Engineer: The target is a DUF3077 domain-containing protein from Pseudomonas, possibly just one domain. Its site is mostly helical, and our design is a helical minibinder.

Target: MNTLSQVFTQPSTFGQTTSGAPLYSVQAGLPLSEVLEQVAINLDNAAVLCAETVDADLQTGRSMNQIIAQLVEASRGLIDAALDGCNHPGHLLDEVL

Starting binder: SEEAAARARVRRLIRRFQSLIDALRELHRRFVGGPELDERYERRSEAPDEAERRRAFAAELRRLLGMFQEVIQAMLDDLRRAA

Co-folded model of the target and the binder:
């Protein structure tokens, strides 16, 4: 059993309302391998959308740009949650049952 | 110990991902997704260099994504060796 297979997320927030409150939170307990796979998917989709903005009309291009920003923010949230899990492997506190 | 060293290496790789994503966020803010660029879109006027800036951002995004993919592959390869 290697150390990377033992890394699980701790909650981490991303996205903000106008007042600065967090919008989203990464769930605790996600394995690092799944986090990395989802980040790769998010960034690949962002690259596809970025290519499509070149020929998009104004309104469509604006929407694609907003989606790109959201994919990057979600990827940051996923990575932050994995780092927190690496720093705090708190598996023992869940044995209440 | 060997487990502590492996965990520290994983932590450093994850922090490298954080830094690359932060660089991508800043690039997006400055050239494509910043508030000033959004205002130009809302006015429905095309800045003279808009298409060129979008192409430049697309090229830089692809370059950064290539770097992310290389780091991800190196981490996955390390996981297989450590198993």
């Amino acid at each position: 059993m290697n150390t990377l297979s033992q890394v699980f997320t701790q909650p981490s927030t991303f996205g903000q309302t106008t007042s600065g409150a967090p919008l989203y939170s990464v769930q605790a307990g996600l394995p690092l391998s799944e986090v990395l796979e989802q980040v790769a998917i998010n960034l690949d989709n962002a690259a596809v959308l970025c290519a499509e903005t070149v020929d998009a009309d104004l309104q469509t291009g604006r929407s694609m740009n907003q989606i790109i920003a959201q994919l990057v923010e979600a990827s940051r949230g996923l990575i932050d949650a994995a780092l927190d899990g690496c720093n705090h492997p708190g598996h023992l506190l869940d044995e209440v049952l | 110990s060997e487990e502590a060293a492996a965990r520290a290496r994983v932590r450093r790789l994850i922090r490298r991902f954080q830094s690359l994503i932060d660089a991508l966020r800043e690039l997006h803010r400055r050239f494509v997704g910043g508030p000033e660029l959004d205002e130009r879109y809302e006015r429905r006027s095309e800045a003279p260099d808009e298409a060129e800036r979008r192409r430049a951002f697309a090229a830089e995004l692809r370059r950064l994504l290539g770097m992310f993919q290389e780091v991800i592959q190196a981490m996955l390869d390390d996981l297989r060796r450590a198993a």

Analyst: All structures and binding effects here are computed estimates awaiting experimental confirmation. Each variant is compared with the template, the best design so far.

Engineer: Binder Arg7 grazes target Thr3 and Cys86, and Arg62 grazes target Ala47 and Ala51. Would Arg7 to Phe with Arg62 to Gln be a gain or a loss?

Analyst: A predicted gain, so both enter the template. Phe7 adds a light contact with target Val7, and Gln62 rests against target Cys50. Shedding charge may suit these largely nonpolar patches, but neither mutation is isolated.

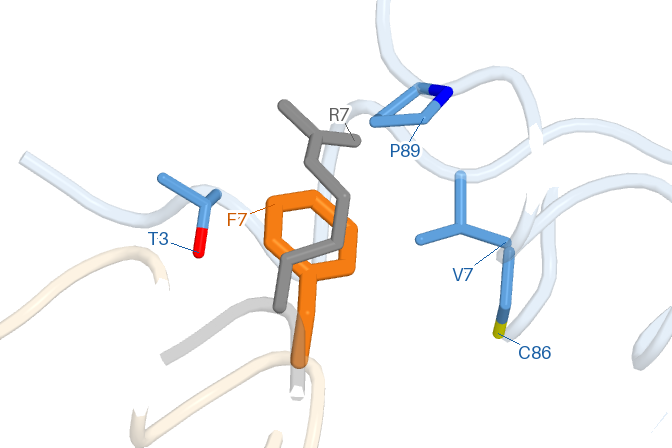
Arg7 to Phe, old side chain gray and new orange, with target Thr3, Val7, Cys86 and Pro89 in blue. Dashes in these pictures mark polar contacts in a single prediction; the text counts only contacts that most of the models share.

Engineer: Glu3 meets target Thr3, and Val10 target Leu4. True or false: Glu3 to Asp with Val10 to Glu would cost binding.

Analyst: True, the predicted loss is large, and no reliable complex emerges. Placing a charge against leucine is a plausible cause.

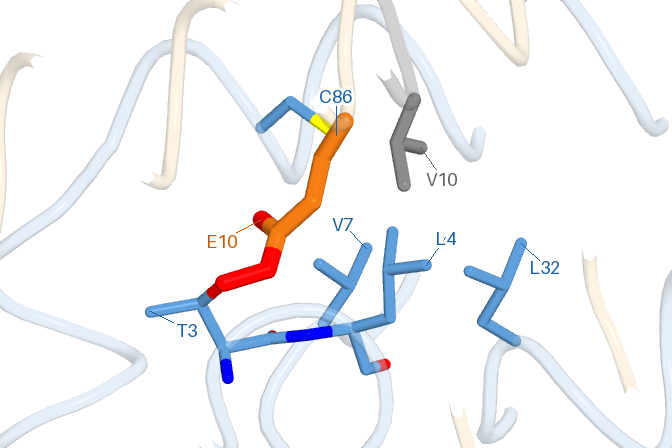
Val10 to Glu near target Leu4, Val7 and Leu32.

Engineer: How do Glu39 to Asp, Glu50 to Thr, Leu65 to Arg and Ala82 to Lys affect recognition? Neither glutamate has a steady partner, Leu65 covers target Leu43, Ala46 and Ala47, and Ala82 meets target Asn2.

Analyst: Predicted recognition suffers greatly, leaving no dependable pose. Arginine probably fits that hydrophobic patch poorly, though the other mutations may contribute.

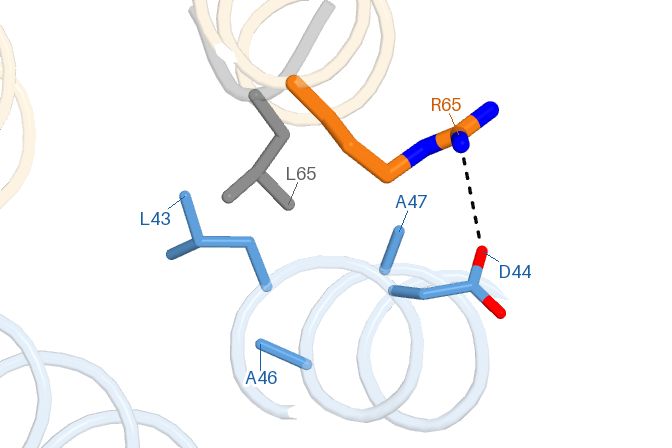
Leu65 to Arg near target Leu43, Ala46 and Ala47.

Engineer: Gain or loss for Arg25 to Lys, Glu50 to Asp, Leu76 to Phe and Ala82 to Asn? Arg25 sits near the target's like-charged Arg76, and binder Leu76 touches target Leu36.

Analyst: A large predicted loss. The binder cannot be placed with confidence, so contacts offer no explanation.

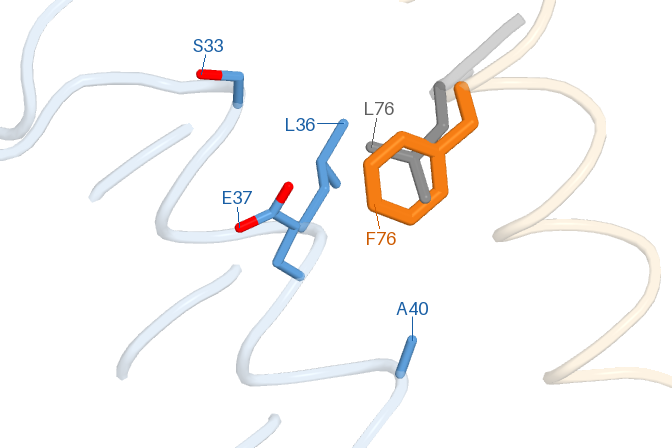
Leu76 to Phe near target Ser33, Leu36 and Glu37.

Engineer: Terminal Ala83 brushes target Asn2. True or false: Ala83 to Lys would cost binding.

Analyst: False; predicted binding is retained, and the template stays. The pose shifts and the lysine finds no steady partner, suggesting this end contributes little.

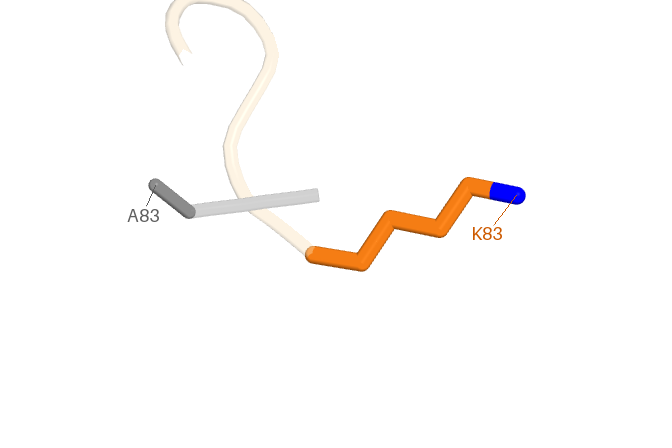
Ala83 to Lys, with the old binder laid onto the new pose.

Engineer: Phe17, in helix 1, contacts target Val39, Leu43 and Ile79. What does Phe17 to Met do to recognition?

Analyst: Modelled recognition looks essentially the same, so Phe17 stays. Methionine reaches target Leu36 and Ile79, apparently an adequate hydrophobic substitute.

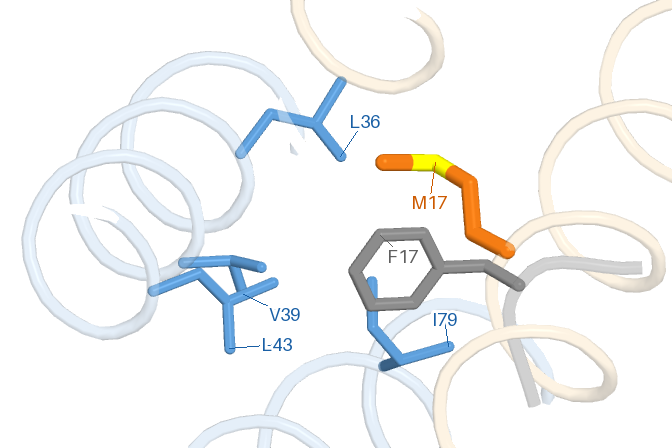
Phe17 to Met near target Leu36, Val39, Leu43 and Ile79.

Engineer: Phe68, in helix 3, lies against target Leu43. Would Phe68 to Met be a gain or a loss?

Analyst: A large predicted gain, and Met68 joins the template. It still touches Leu43, while binder His28 picks up target Ala69. A flexible chain may let the helices settle better than a rigid ring does.

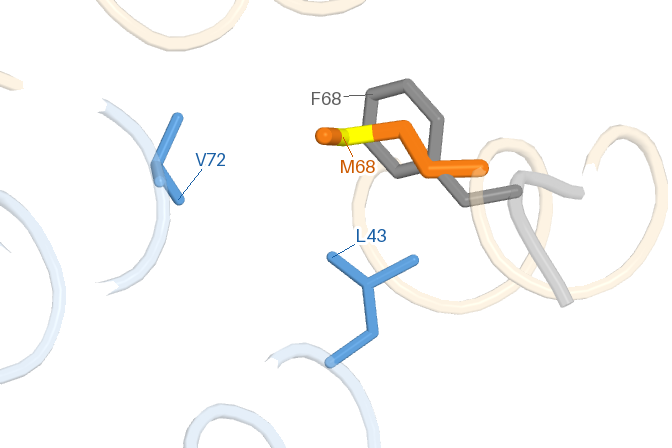
Phe68 to Met near target Leu43 and Val72.

Engineer: True or false: Arg55 to Leu, Ala58 to Leu, Gln62 to His and Leu76 to Ile would cost binding. The first three line the target from Ala47 to Val54, Ala58 only loosely; Leu76 meets target Leu36.

Analyst: False; predicted binding holds, and the template stands. Leu58 presses on target Thr53 and Val54, but Gln62's contact with target Ala47 and binder Arg54's hydrogen bonds disappear. The changes may cancel.

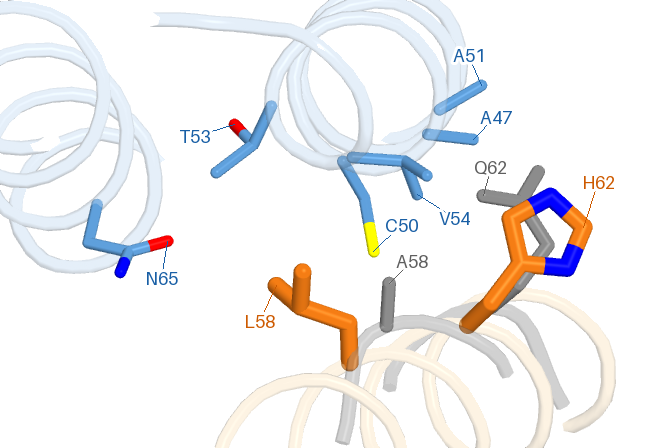
Ala58 to Leu and Gln62 to His near target Cys50, Thr53 and Val54.

Engineer: Help me understand Gln18 to Met, Gln69 to Arg, Leu76 to Lys and Ala83 to Glu. The glutamines hydrogen-bond to target Asp80 and Asp44 respectively, Leu76 touches target Leu36, and Ala83 is free.

Analyst: Predicted recognition improves, and the template takes all four. Met18 lies along target Arg76, Ile79 and Asp80. Arg69 and Lys76 form salt bridges with target Asp44 and Glu37, while Glu83 stays free. Packing or charge pairing could be responsible.

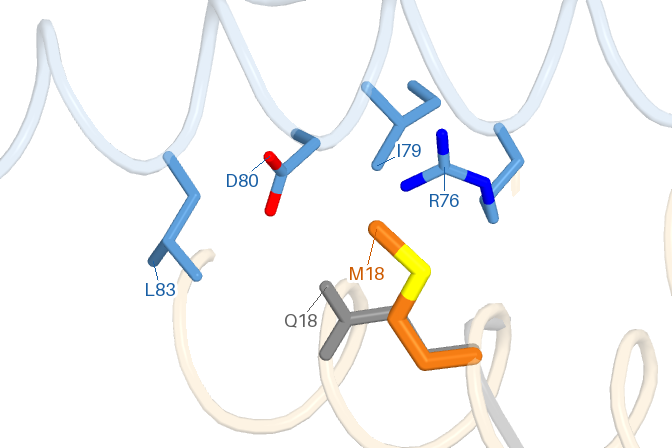
Gln18 to Met near target Arg76, Ile79 and Asp80.

Engineer: Given those contacts, is Met18 to Lys with Lys76 to Leu a gain or a loss?

Analyst: Neither one is predicted, so the template remains. Lys18 pairs with target Asp80 and keeps Ile79, while the bridge to target Glu37 goes. Lysine's long stem may replace some of methionine's packing.

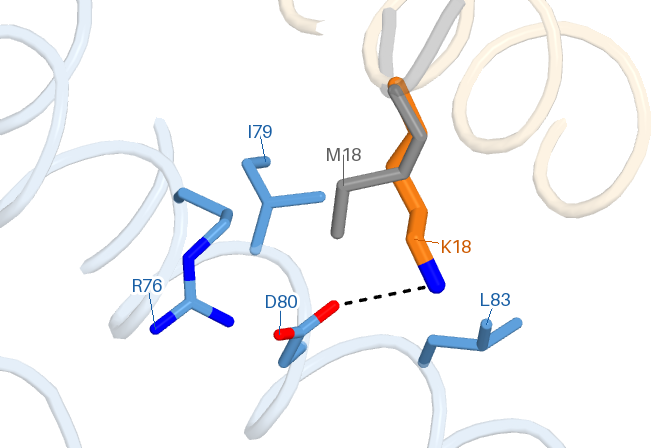
Met18 to Lys near target Ile79 and Asp80.

Engineer: True or false: Ile14 to Phe, Arg54 to Val, Ala58 to Ile and Lys76 to Trp would cost binding. Ile14 touches target Ile79 and Leu83, and Arg54 hydrogen-bonds to the target backbone at Thr53 and Ala56.

Analyst: True, predicted binding drops sharply. Phe14 additionally reaches target Ala82 and Cys86, and Ile58 and Trp76 both pack, but Val54 loses contact. Extra bulk may not repay lost hydrogen bonds, although their earlier loss was tolerated, so the cause is unclear.

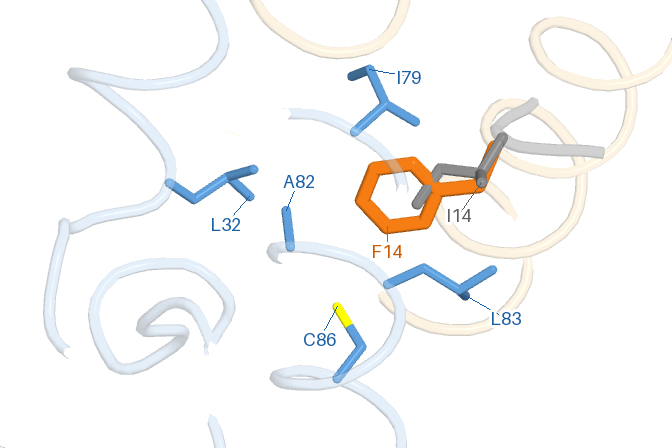
Ile14 to Phe near target Ile79, Ala82, Leu83 and Cys86.

Engineer: How does recognition respond to Arg11 to Val, Phe17 to Arg, Ala58 to Gly and Leu79 to Asn? Arg11 hydrogen-bonds to target Cys86 and Asn87, Phe17 meets target Val39, Ser75 and Ile79, and Leu79 meets target Leu4, Leu32 and Ser33.

Analyst: It suffers greatly in the prediction. The pose shifts, and neither Arg17 nor Asn79 holds a contact. Polar replacements probably remove hydrophobic anchors.

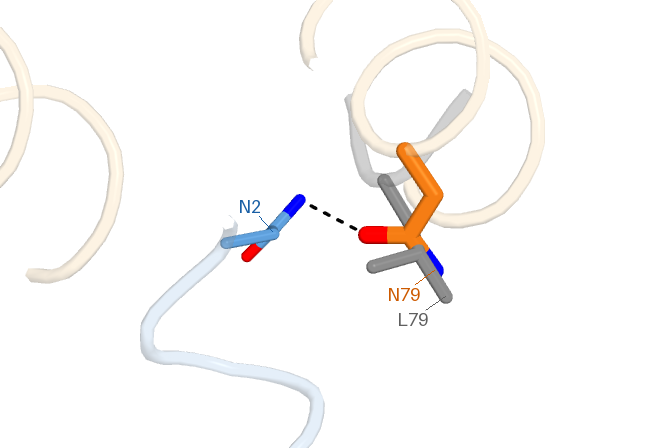
Leu79 to Asn near target Asn2, with the old binder laid onto the new pose.

Engineer: Arg55 rests on target Val54, and Leu65 on target Ala46 and Ala47. Gain or loss for Arg55 to Lys with Leu65 to Val?

Analyst: A predicted loss. Lys55 disengages, Val65 keeps only Ala47, and binder Gln62 lets go of that alanine. The shorter side chains may lack reach.

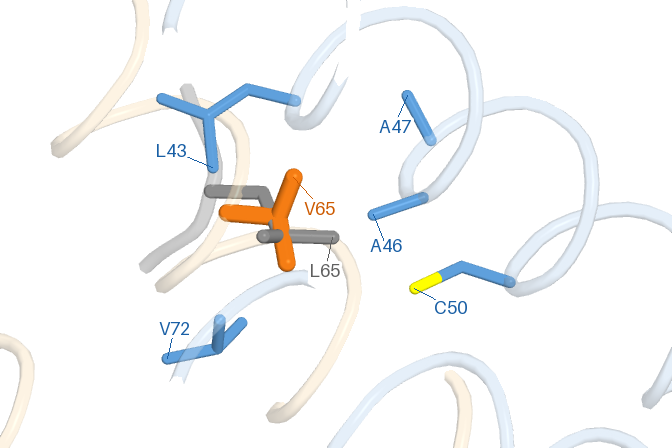
Leu65 to Val near target Ala46 and Ala47.

Engineer: Ile72 nestles among target Leu36, Val39 and Ala40. True or false: Ile72 to Leu would cost binding.

Analyst: True, predicted binding weakens. Leucine keeps the same partners, though binder Phe17 loses target Ser75. The contacts explain little; isoleucine's branching may simply fit better.

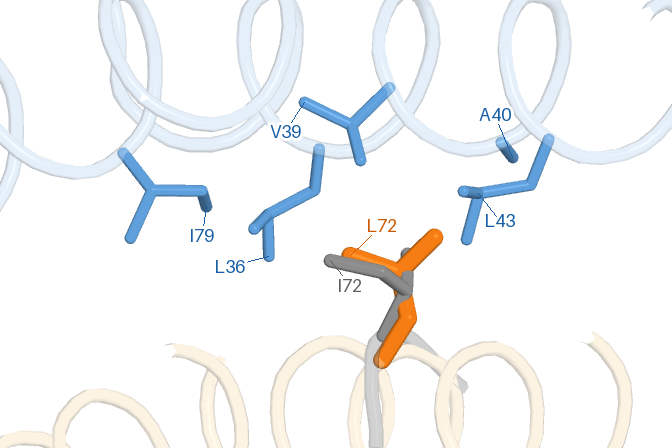
Ile72 to Leu near target Leu36, Val39 and Ala40.

Engineer: I wonder about Arg11 to Tyr, Ile21 to Phe, Gln62 to Val and Lys76 to Phe. Ile21 touches target Arg76; the others make polar bonds to target Cys86, Asn87, Ala47 and Glu37.

Analyst: Predicted recognition suffers. The rings all pack, and Tyr11 still bonds to Asn87, but the other three polar links vanish. Binder Ala6 and Phe7 also lose contacts with the target's N-terminus. Those losses may outweigh the added packing.

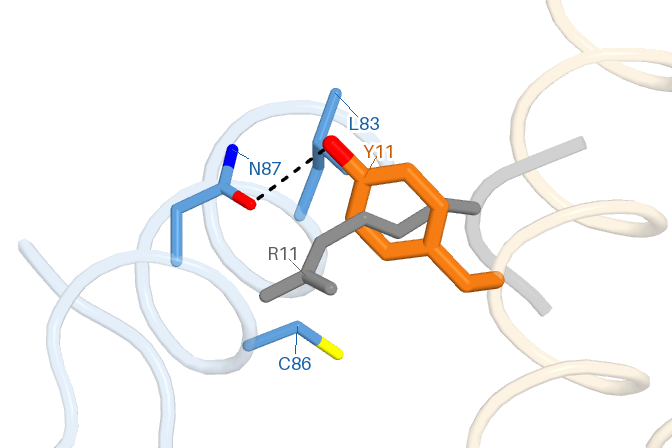
Arg11 to Tyr near target Leu83, Cys86 and Asn87.

Engineer: Lys76 touches target Leu36 and pairs with Glu37. Is Lys76 to Leu alone a gain or a loss?

Analyst: Neither one, by prediction, so Lys76 stays. Leucine keeps the Leu36 contact, suggesting the salt bridge is dispensable.

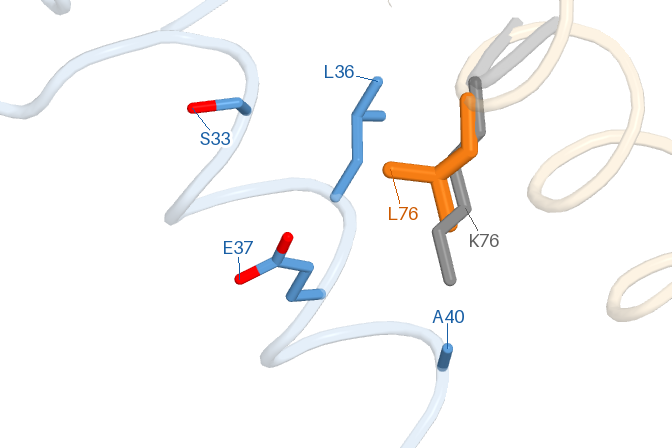
Lys76 to Leu near target Leu36 and Glu37.

Engineer: Which design is best overall?

Analyst: The template carrying Phe7, Met18, Gln62, Met68, Arg69, Lys76 and Glu83. It is predicted to bind far better than the start, with a confidently modelled interface.

Its sequence: SEEAAAFARVRRLIRRFMSLIDALRELHRRFVGGPELDERYERRSEAPDEAERRRAFAAELQRLLGMMREVIQAMKDDLRRAE

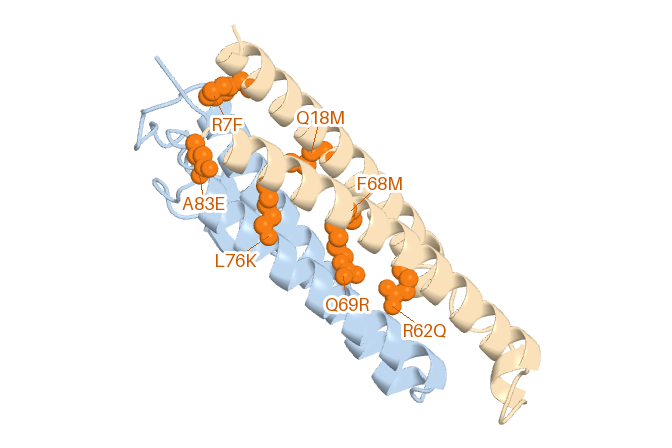
The final complex, target pale blue and binder pale orange, with mutated side chains as orange spheres.

Engineer: What does this target want from a binder?

Analyst: The predictions favor a hydrophobic face across binder helices 1 and 3: Val10, Ile14, Phe or Met at 17, Leu65, Ile72 and Leu79. Flexible Met68, against target Leu43, is the clearest single improvement.

Around that face, the favored design hydrogen-bonds through Arg11, Arg54 and Gln62 and pairs Arg69 with target Asp44, though their separate contributions are unknown. Position 18 appears to accept Met or Lys, and 76 Leu or Lys.

The predictions disfavor Leu at 72. Judging from combined mutations, they also favor avoiding charged or polar residues at 10, 17, 65 and 79, a shorter chain at 65, and several new aromatic rings at once.